Designing a nanobody against Bacillus Hfq

The nanobody covered a largely polar patch of Hfq, an RNA-binding protein from Bacillus, formed by a helix, a neighbouring strand and the loops beside them. None of these designs was made or assayed: structures and outcomes alike were computed.

Target sequence: MEETKLKVLQKERNRNRNRNRNTVSLQEKLLQEAMQEKKNVTLILLKGFHIKGTIQGYDLYSILIEAEGKQQLVYKHAISTIRF

Starting nanobody: QVQLVESGGGSVQAGGSLRLSCAASGQISDTLLFGWFRQAPGKEREGVAALTHRLGNTYYADSVKGRFTVSLDNAKNTVYLQMNSLKPEDTALYYCAATEINVVNKLNPTIYAYWGQGTQVTVSA

The two are predicted to dock like this:
């Protein structure tokens, strides 16, 4: 079990890379497209609040959204749905 | 968490070609944005080309469109910059960079977190 921990981690990374080459992340595709096309999207938060605006940027954990000239950083874990 | 090592720089005459390589290692995620930047003496660092890792979308500065091509070898985690029809104005120190931050202007150096050491490109008249 411990003799191959490094090799198991390496094999898991290689499998994940191979799957990723053959498939496109749906989240990445939709976020990039919405941002580049300046789509007006709705972030529906887990508590039911809606934030409408345009995506100005994002990283692994968060989305920067702008509405009425004001920017909000919204953490992805607070979002239930993104309506594009 | 990402290490970048450039290679392939050198001297060529105007009209020549060079291919730069950027070997990426460490935590290479699908959502990385790779960029090529350059800095001539006395000038600010400027964006040249960018590529989204998984999606493979490419972006170019107007000054290099049609002459430069950015590409990625996923098996080797290596980003390339093919530079054709080189001009003296292309002379600069070229940097590879990477970031997890995605914005509309992908050639903005301020969003990039990881940088290589640079490789010199010199184009003589």
């Amino acid at each position: 079990m411990e003799e191959t921990k490094l090799k198991v981690l390496q094999k898991e990374r290689n499998r994940n890379r191979n799957r990723n080459r053959n498939t496109v992340s749906l989240q990445e595709k939709l976020l990039q497209e919405a941002m580049q096309e300046k789509k007006n999207v709705t972030l529906i938060l887990l508590k039911g609040f809606h934030i409408k605006g345009t995506i100005q940027g994002y990283d692994l954990y968060s989305i920067l959204i702008e509405a009425e000239g004001k920017q909000q950083l919204v953490y992805k874990h607070a979002i239930s749905t993104i309506r594009f | 968490q990402v290490q970048l090592v450039e290679s392939g720089g050198g001297s060529v005459q105007a009209g020549g070609s060079l291919r730069l390589s950027c070997a990426a290692s460490g935590q290479i995620s699908d959502t990385l944005l790779f960029g090529w930047f350059r800095q001539a003496p006395g000038k600010e660092r400027e964006g040249v080309a960018a590529l989204t890792h998984r999606l493979g979308n490419t972006y170019y500065a107007d000054s290099v469109k049609g002459r430069f091509t950015v590409s990625l070898d996923n098996a080797k985690n290596t980003v390339y910059l093919q530079m054709n029809s080189l001009k003296p104005e292309d002379t600069a120190l070229y940097y590879c960079a990477a970031t997890e931050i995605n914005v509309v202007n992908k050639l903005n150096p301020t969003i990039y977190a990881y940088w290589g050491q640079g490789t010199q490109v010199t184009v003589s008249a």

Numbering runs sequentially along each chain and follows no antibody scheme. Every mutation was in the binder, and each trial was compared with the parent, the best design up to that point.

1. K106D replaced a CDR3 lysine that hydrogen-bonded to target Q32. Predicted affinity decreased sharply, and the mutation was dropped. No reliable binding pose emerged. Aspartate is short and negative, so it probably could not replace the lysine's far-reaching hydrogen-bond donor.

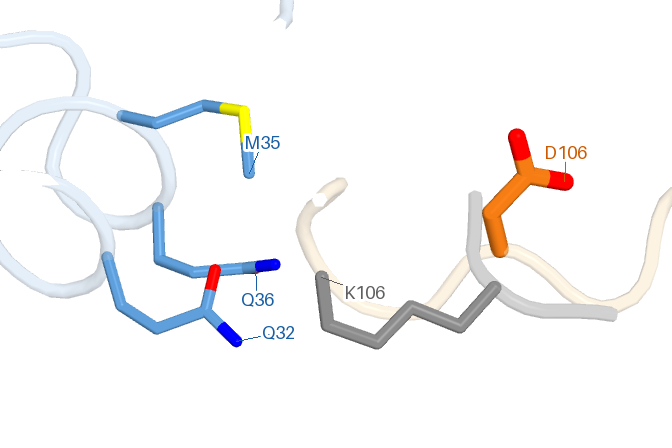
K106D overlaid on the parent's pose near target Q32, M35 and Q36, with the old side chain gray, the new one orange and target residues blue. The close-ups each come from a single predicted structure, whose polar contacts are dashed; the text follows the consensus of the predictions, so the two can differ.

2. L55F changed a CDR2 leucine that lay against target E28, K29 and Q32. The calculation strongly disfavored it, and leucine stayed. The binder's placement became uncertain, perhaps because a rigid ring fitted poorly against the helix.

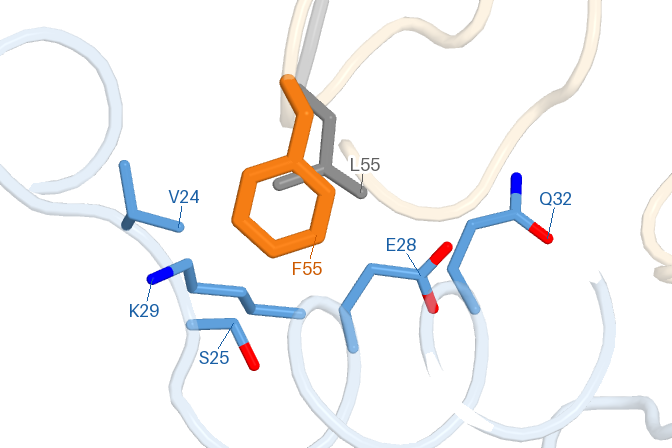
L55F overlaid on the parent's pose beside target E28, K29 and Q32.

3. R54K+I101L altered a CDR2 arginine that touched target N20 and T23, hydrogen-bonding to the N20 backbone, and a CDR3 isoleucine that grazed target Y58 and D59. Predicted affinity was essentially unchanged, and neither was kept. The lysine rested on target N22, T23 and V24, the leucine remained marginal, and binder N102 gained a hydrogen bond to target Q32. Losses and gains may have balanced.

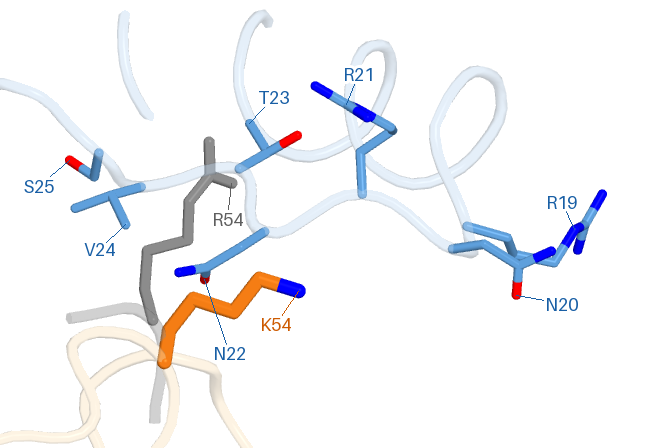
R54K beside target N20, N22, T23 and V24.

4. V104Y enlarged a CDR3 valine that packed against target M35. The variant was predicted to bind better and became the parent. Tyrosine contacted target Q36 and K38, while binder K106 gained a hydrogen bond to Q36 and binder R54 met target R21. The benefit may have come from the loop as a whole engaging Q36.

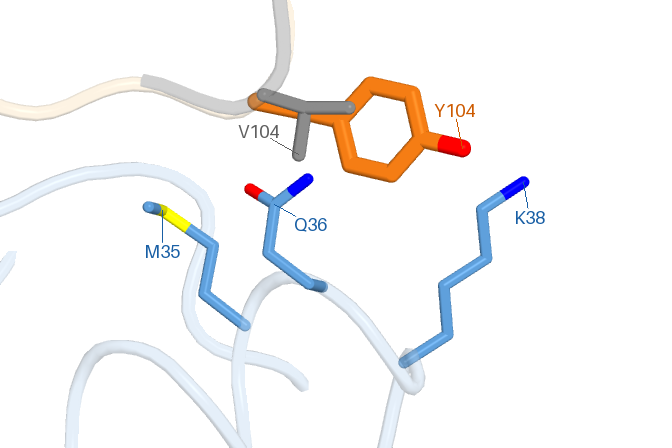
V104Y near target M35, Q36 and K38.

5. N102F replaced a CDR3 asparagine that hydrogen-bonded to target Q32, leaned on target Y58 and made a backbone-to-backbone hydrogen bond with it. Predicted affinity was far lower, so asparagine remained. The complex had no dependable pose. Phenylalanine cannot form the side-chain hydrogen bond, and its bulk may have pushed the backbones apart.

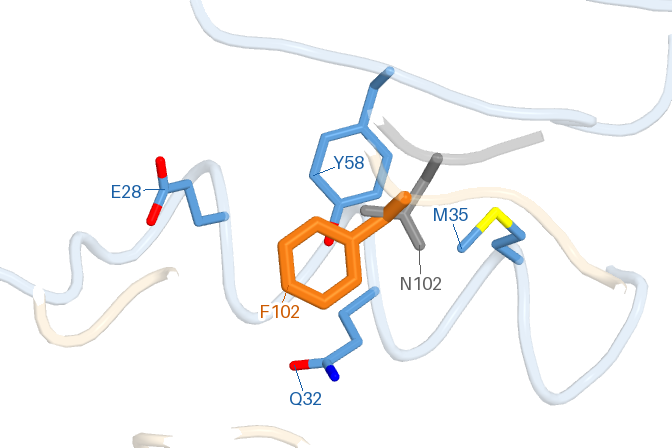
N102F among target E28, Q32, M35 and Y58.

6. T31S+L55F changed a CDR1 threonine that now only brushed target E28, along with the leucine against target E28, K29 and Q32. The pair was predicted to bind much worse and was discarded. Its pose was unresolved. L55F had done the same alone, making it the likelier cause.

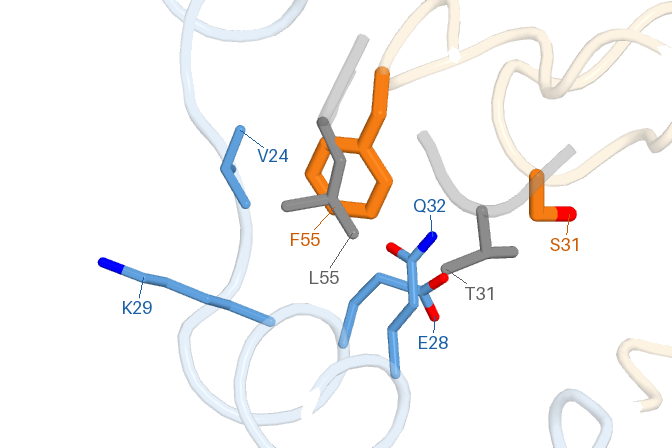
T31S+L55F near target V24, E28, K29 and Q32.

7. L55E+Y59H exchanged the same leucine, still on that helix face, and a CDR2 tyrosine in faint contact with target Q32 and Q36. Predicted affinity decreased steeply, and the parent stood. No convincing pose was found. Glutamate may have been repelled by target E28, though the histidine could also have contributed.

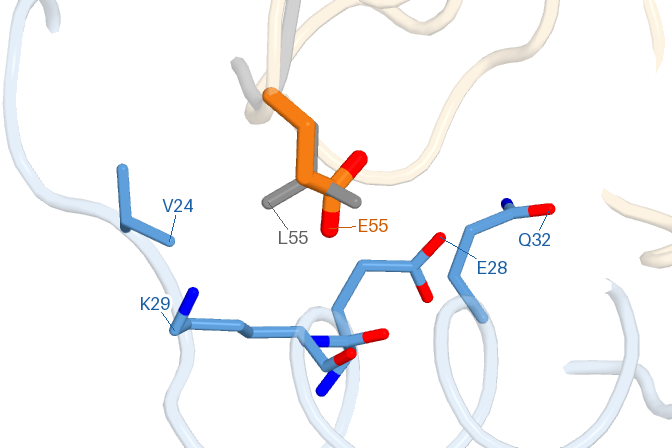
L55E overlaid on the parent's pose beside target E28, K29 and Q32.

8. Y104W replaced the tyrosine resting on target Q36 and K38. It was disfavored by the calculation, and tyrosine was retained. The model gave no trustworthy pose, suggesting that the double ring was too bulky here.

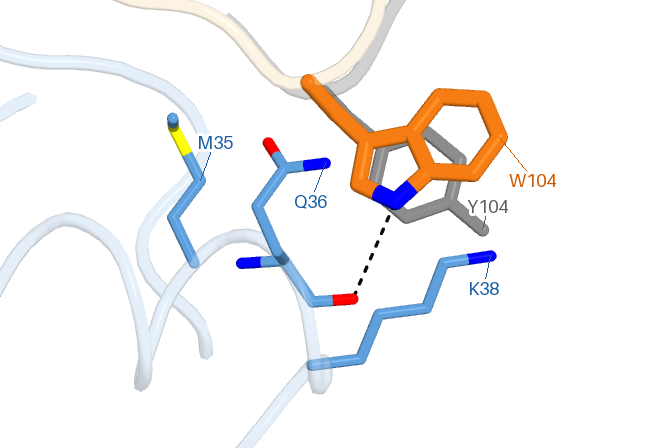
Y104W near target M35, Q36 and K38.

9. H53S+N57L changed two CDR2 residues, a histidine without a steady target contact and an asparagine that skimmed target Q32. Predicted affinity increased, and both were carried forward. Serine made no lasting contact, but leucine packed against Q32. Binder Y59 gained a hydrogen bond to Q32, and binder N102 added one to target Y58 and contact with target M35, while binder R54 left target R21. A closer fit around Q32 was a plausible reason, although neither mutation was tried alone.

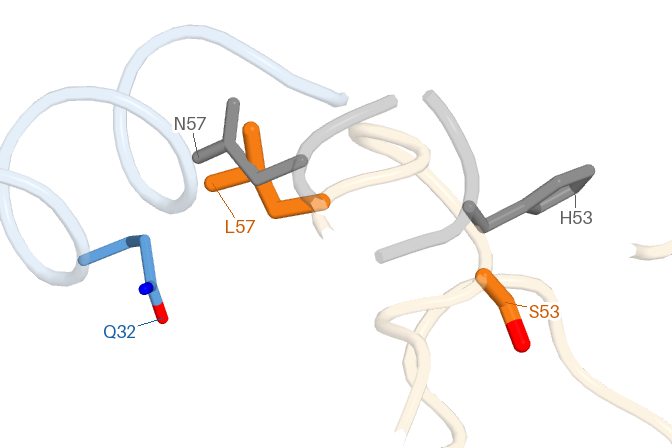
H53S+N57L, shown with target Q32.

10. S29A removed the hydroxyl from a CDR1 serine with no consistent target contact. The calculation favored it by a wide margin, making this the new parent. Alanine only grazed target L60, but binder L32 now packed against target Y58 and D59. Binder R54 lost contact with target S25, and binder Y104 with target M35. The effect was probably indirect, through a repositioning of CDR1.

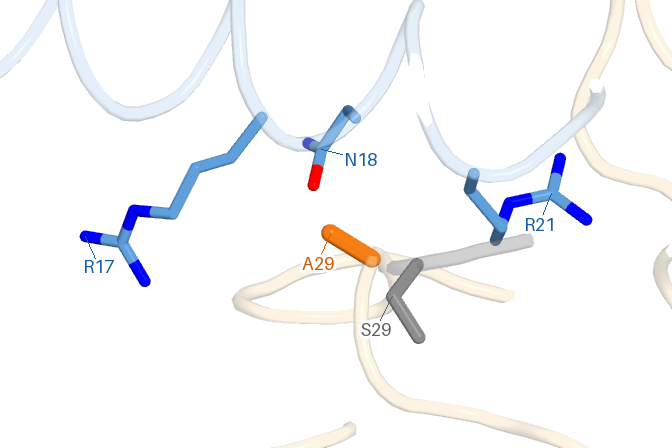
S29A near target R17, N18 and R21, with the old binder overlaid on the new pose.

11. I28Q made a polar residue of a CDR1 isoleucine that had no stable contact with Hfq. Predicted affinity held level, and the parent was kept. Glutamine found no partner either, which likely explained the indifference.

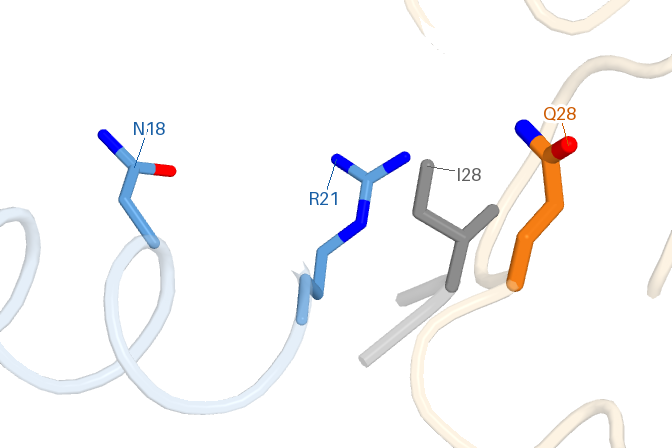
I28Q near target N18 and R21.

12. Y104S shrank the tyrosine that lay on target Q36 and K38 and hydrogen-bonded to Q36 through backbone. The variant was predicted to bind about as well and was not adopted. The packing vanished, but the hydrogen bond survived, and binder N74 gained one to target R21. In this parent the ring seemed dispensable.

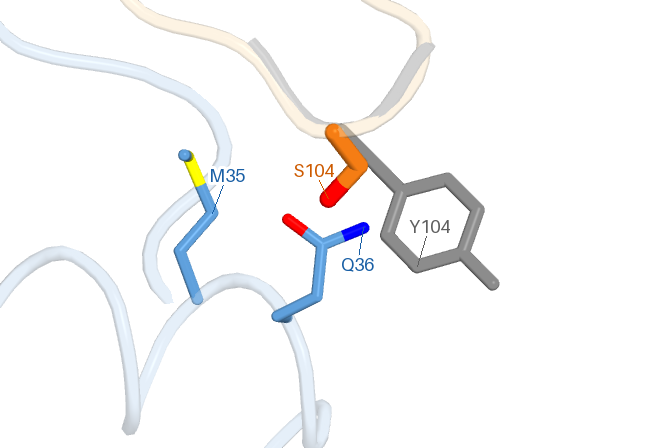
Y104S near target M35 and Q36, with the old binder overlaid on the new pose.

13. I28V shortened the isoleucine that lacked a steady target contact. The calculation showed no preference, so isoleucine stayed. Valine made a backbone hydrogen bond with target R21, and binder N74 also bonded to R21. These peripheral bonds apparently added little.

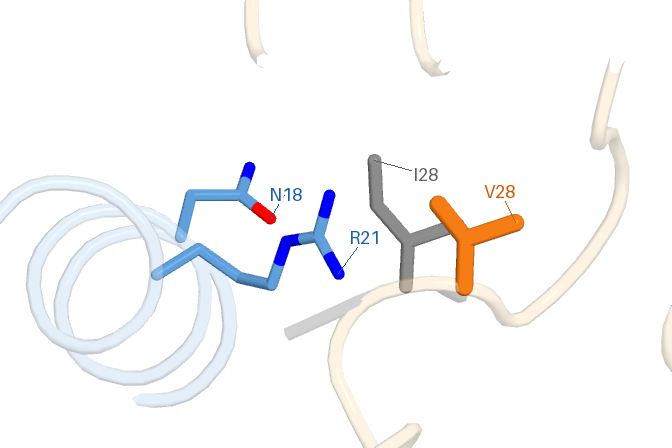
I28V near target N18 and R21.

14. L32V+L57R replaced two binder leucines, the first against target Y58 and D59 and the second against target Q32. Predicted affinity was lower, and both leucines were retained. Valine no longer held contact with the target, and arginine only brushed target Q32 and E33. New contacts from binder L55 to target V24 and binder K106 to target Q36 seemingly could not compensate. Either loss of packing might have been responsible.

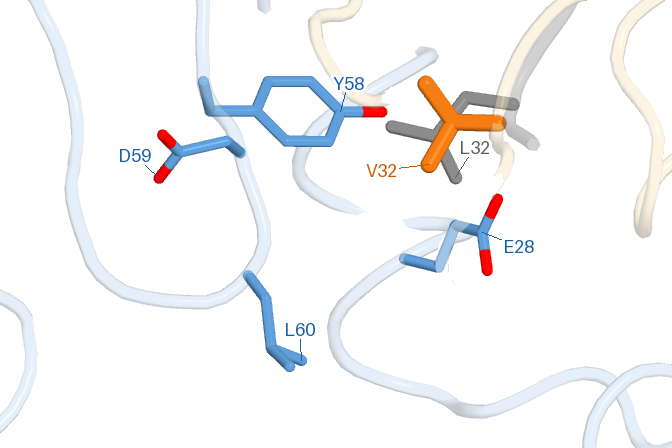
L32V near target E28, Y58, D59 and L60.

15. I28Y put an aromatic ring in place of the same unengaged isoleucine. Predicted affinity hardly moved, and the mutation was set aside. Tyrosine lay against target N18 and R21, with a backbone hydrogen bond to N18. Binder Q27 and N74 hydrogen-bonded to target R17 and R21, respectively. The extra contacts did not explain the flat result.

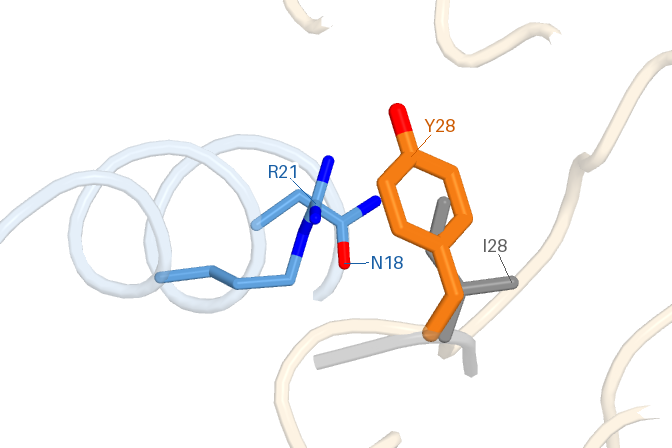
I28Y near target N18 and R21.

16. F34A+Y104M changed a CDR1 phenylalanine with no regular target contact and the tyrosine at target Q36 and K38. The pair was neither favored nor disfavored, and the parent continued. Alanine stayed out of contact, while methionine packed against target M35 and Q36 without the backbone hydrogen bond. Binder L55 reached target V24, and binder L32 lost target D59. These exchanges may have cancelled out.

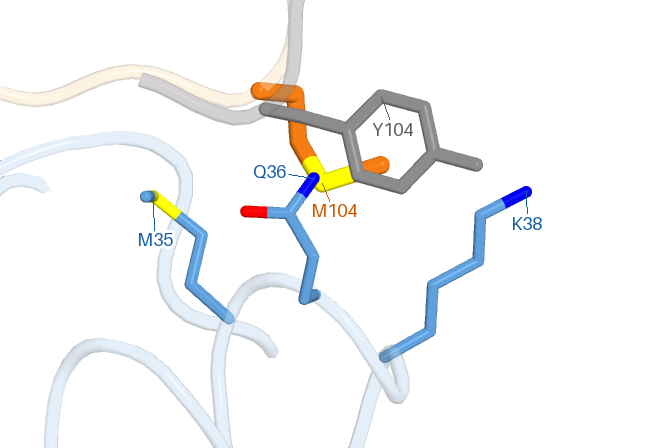
Y104M near target M35, Q36 and K38.

17. Q27Y+F34Q altered two CDR1 residues, neither in steady contact with Hfq. Predicted affinity was similar, and neither mutation was taken up. Tyrosine stayed unengaged, while the new glutamine hydrogen-bonded to target R21. Such an exposed bond may gain little over bonding to water.

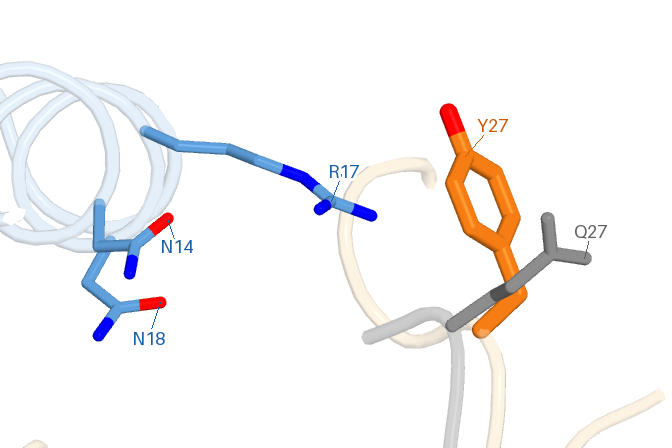
Q27Y near target N14, R17 and N18.

18. Q27F+R54S replaced that unengaged CDR1 glutamine and the arginine now lying against target E28 and L60. The variant was predicted to bind much like the parent, which was retained. Phenylalanine just reached target N14, and serine lightly touched target R21 and E28. The arginine's packing appeared inessential.

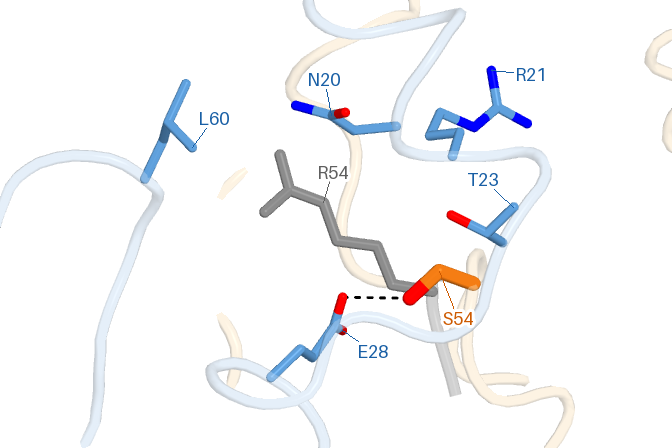
R54S near target R21, E28 and L60.

The best design came from trial 10 and carried S29A+H53S+N57L+V104Y. It was predicted to bind far better than the starting nanobody, and its interface was modelled with confidence.

Final nanobody: QVQLVESGGGSVQAGGSLRLSCAASGQIADTLLFGWFRQAPGKEREGVAALTSRLGLTYYADSVKGRFTVSLDNAKNTVYLQMNSLKPEDTALYYCAATEINVYNKLNPTIYAYWGQGTQVTVSA

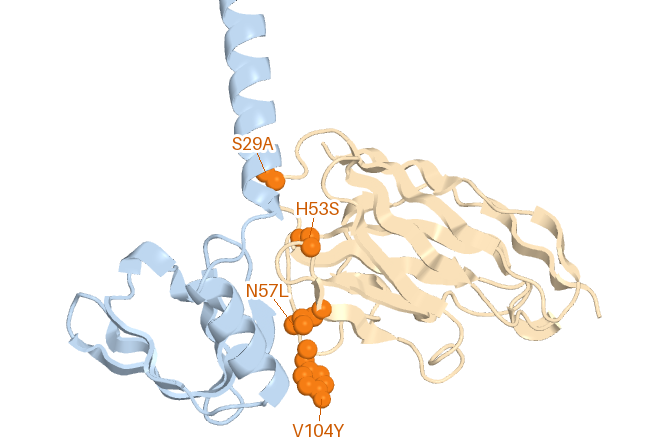
The whole final complex, with the target pale blue, the binder pale orange and the side chains that differ from the start as orange spheres.

The predictions favored a binder gathered around target Q32 and Y58. Target Q32 took hydrogen bonds from binder Y59, N102 and K106, with binder L55 and L57 packed against it. That arrangement suited a long hydrogen-bond donor at 106, which also reached target Q36, and leucines at 55 and 57. A compact polar side chain at 102 went with backbone pairing to target Y58, while binder L32 covered target Y58 and D59. Alanine at binder position 29 gave the largest predicted gain, probably by helping to seat CDR1.

The calculations argued against aspartate at binder position 106, phenylalanine at 55 or 102, tryptophan at 104, and the pairs L55E+Y59H and L32V+L57R. Tyrosine at 104 was favored over valine, although serine later served as well. Binder positions 27, 28, 34 and 54 tolerated the changes tried, and added contacts with target R17, N18 and R21 brought no clear predicted benefit.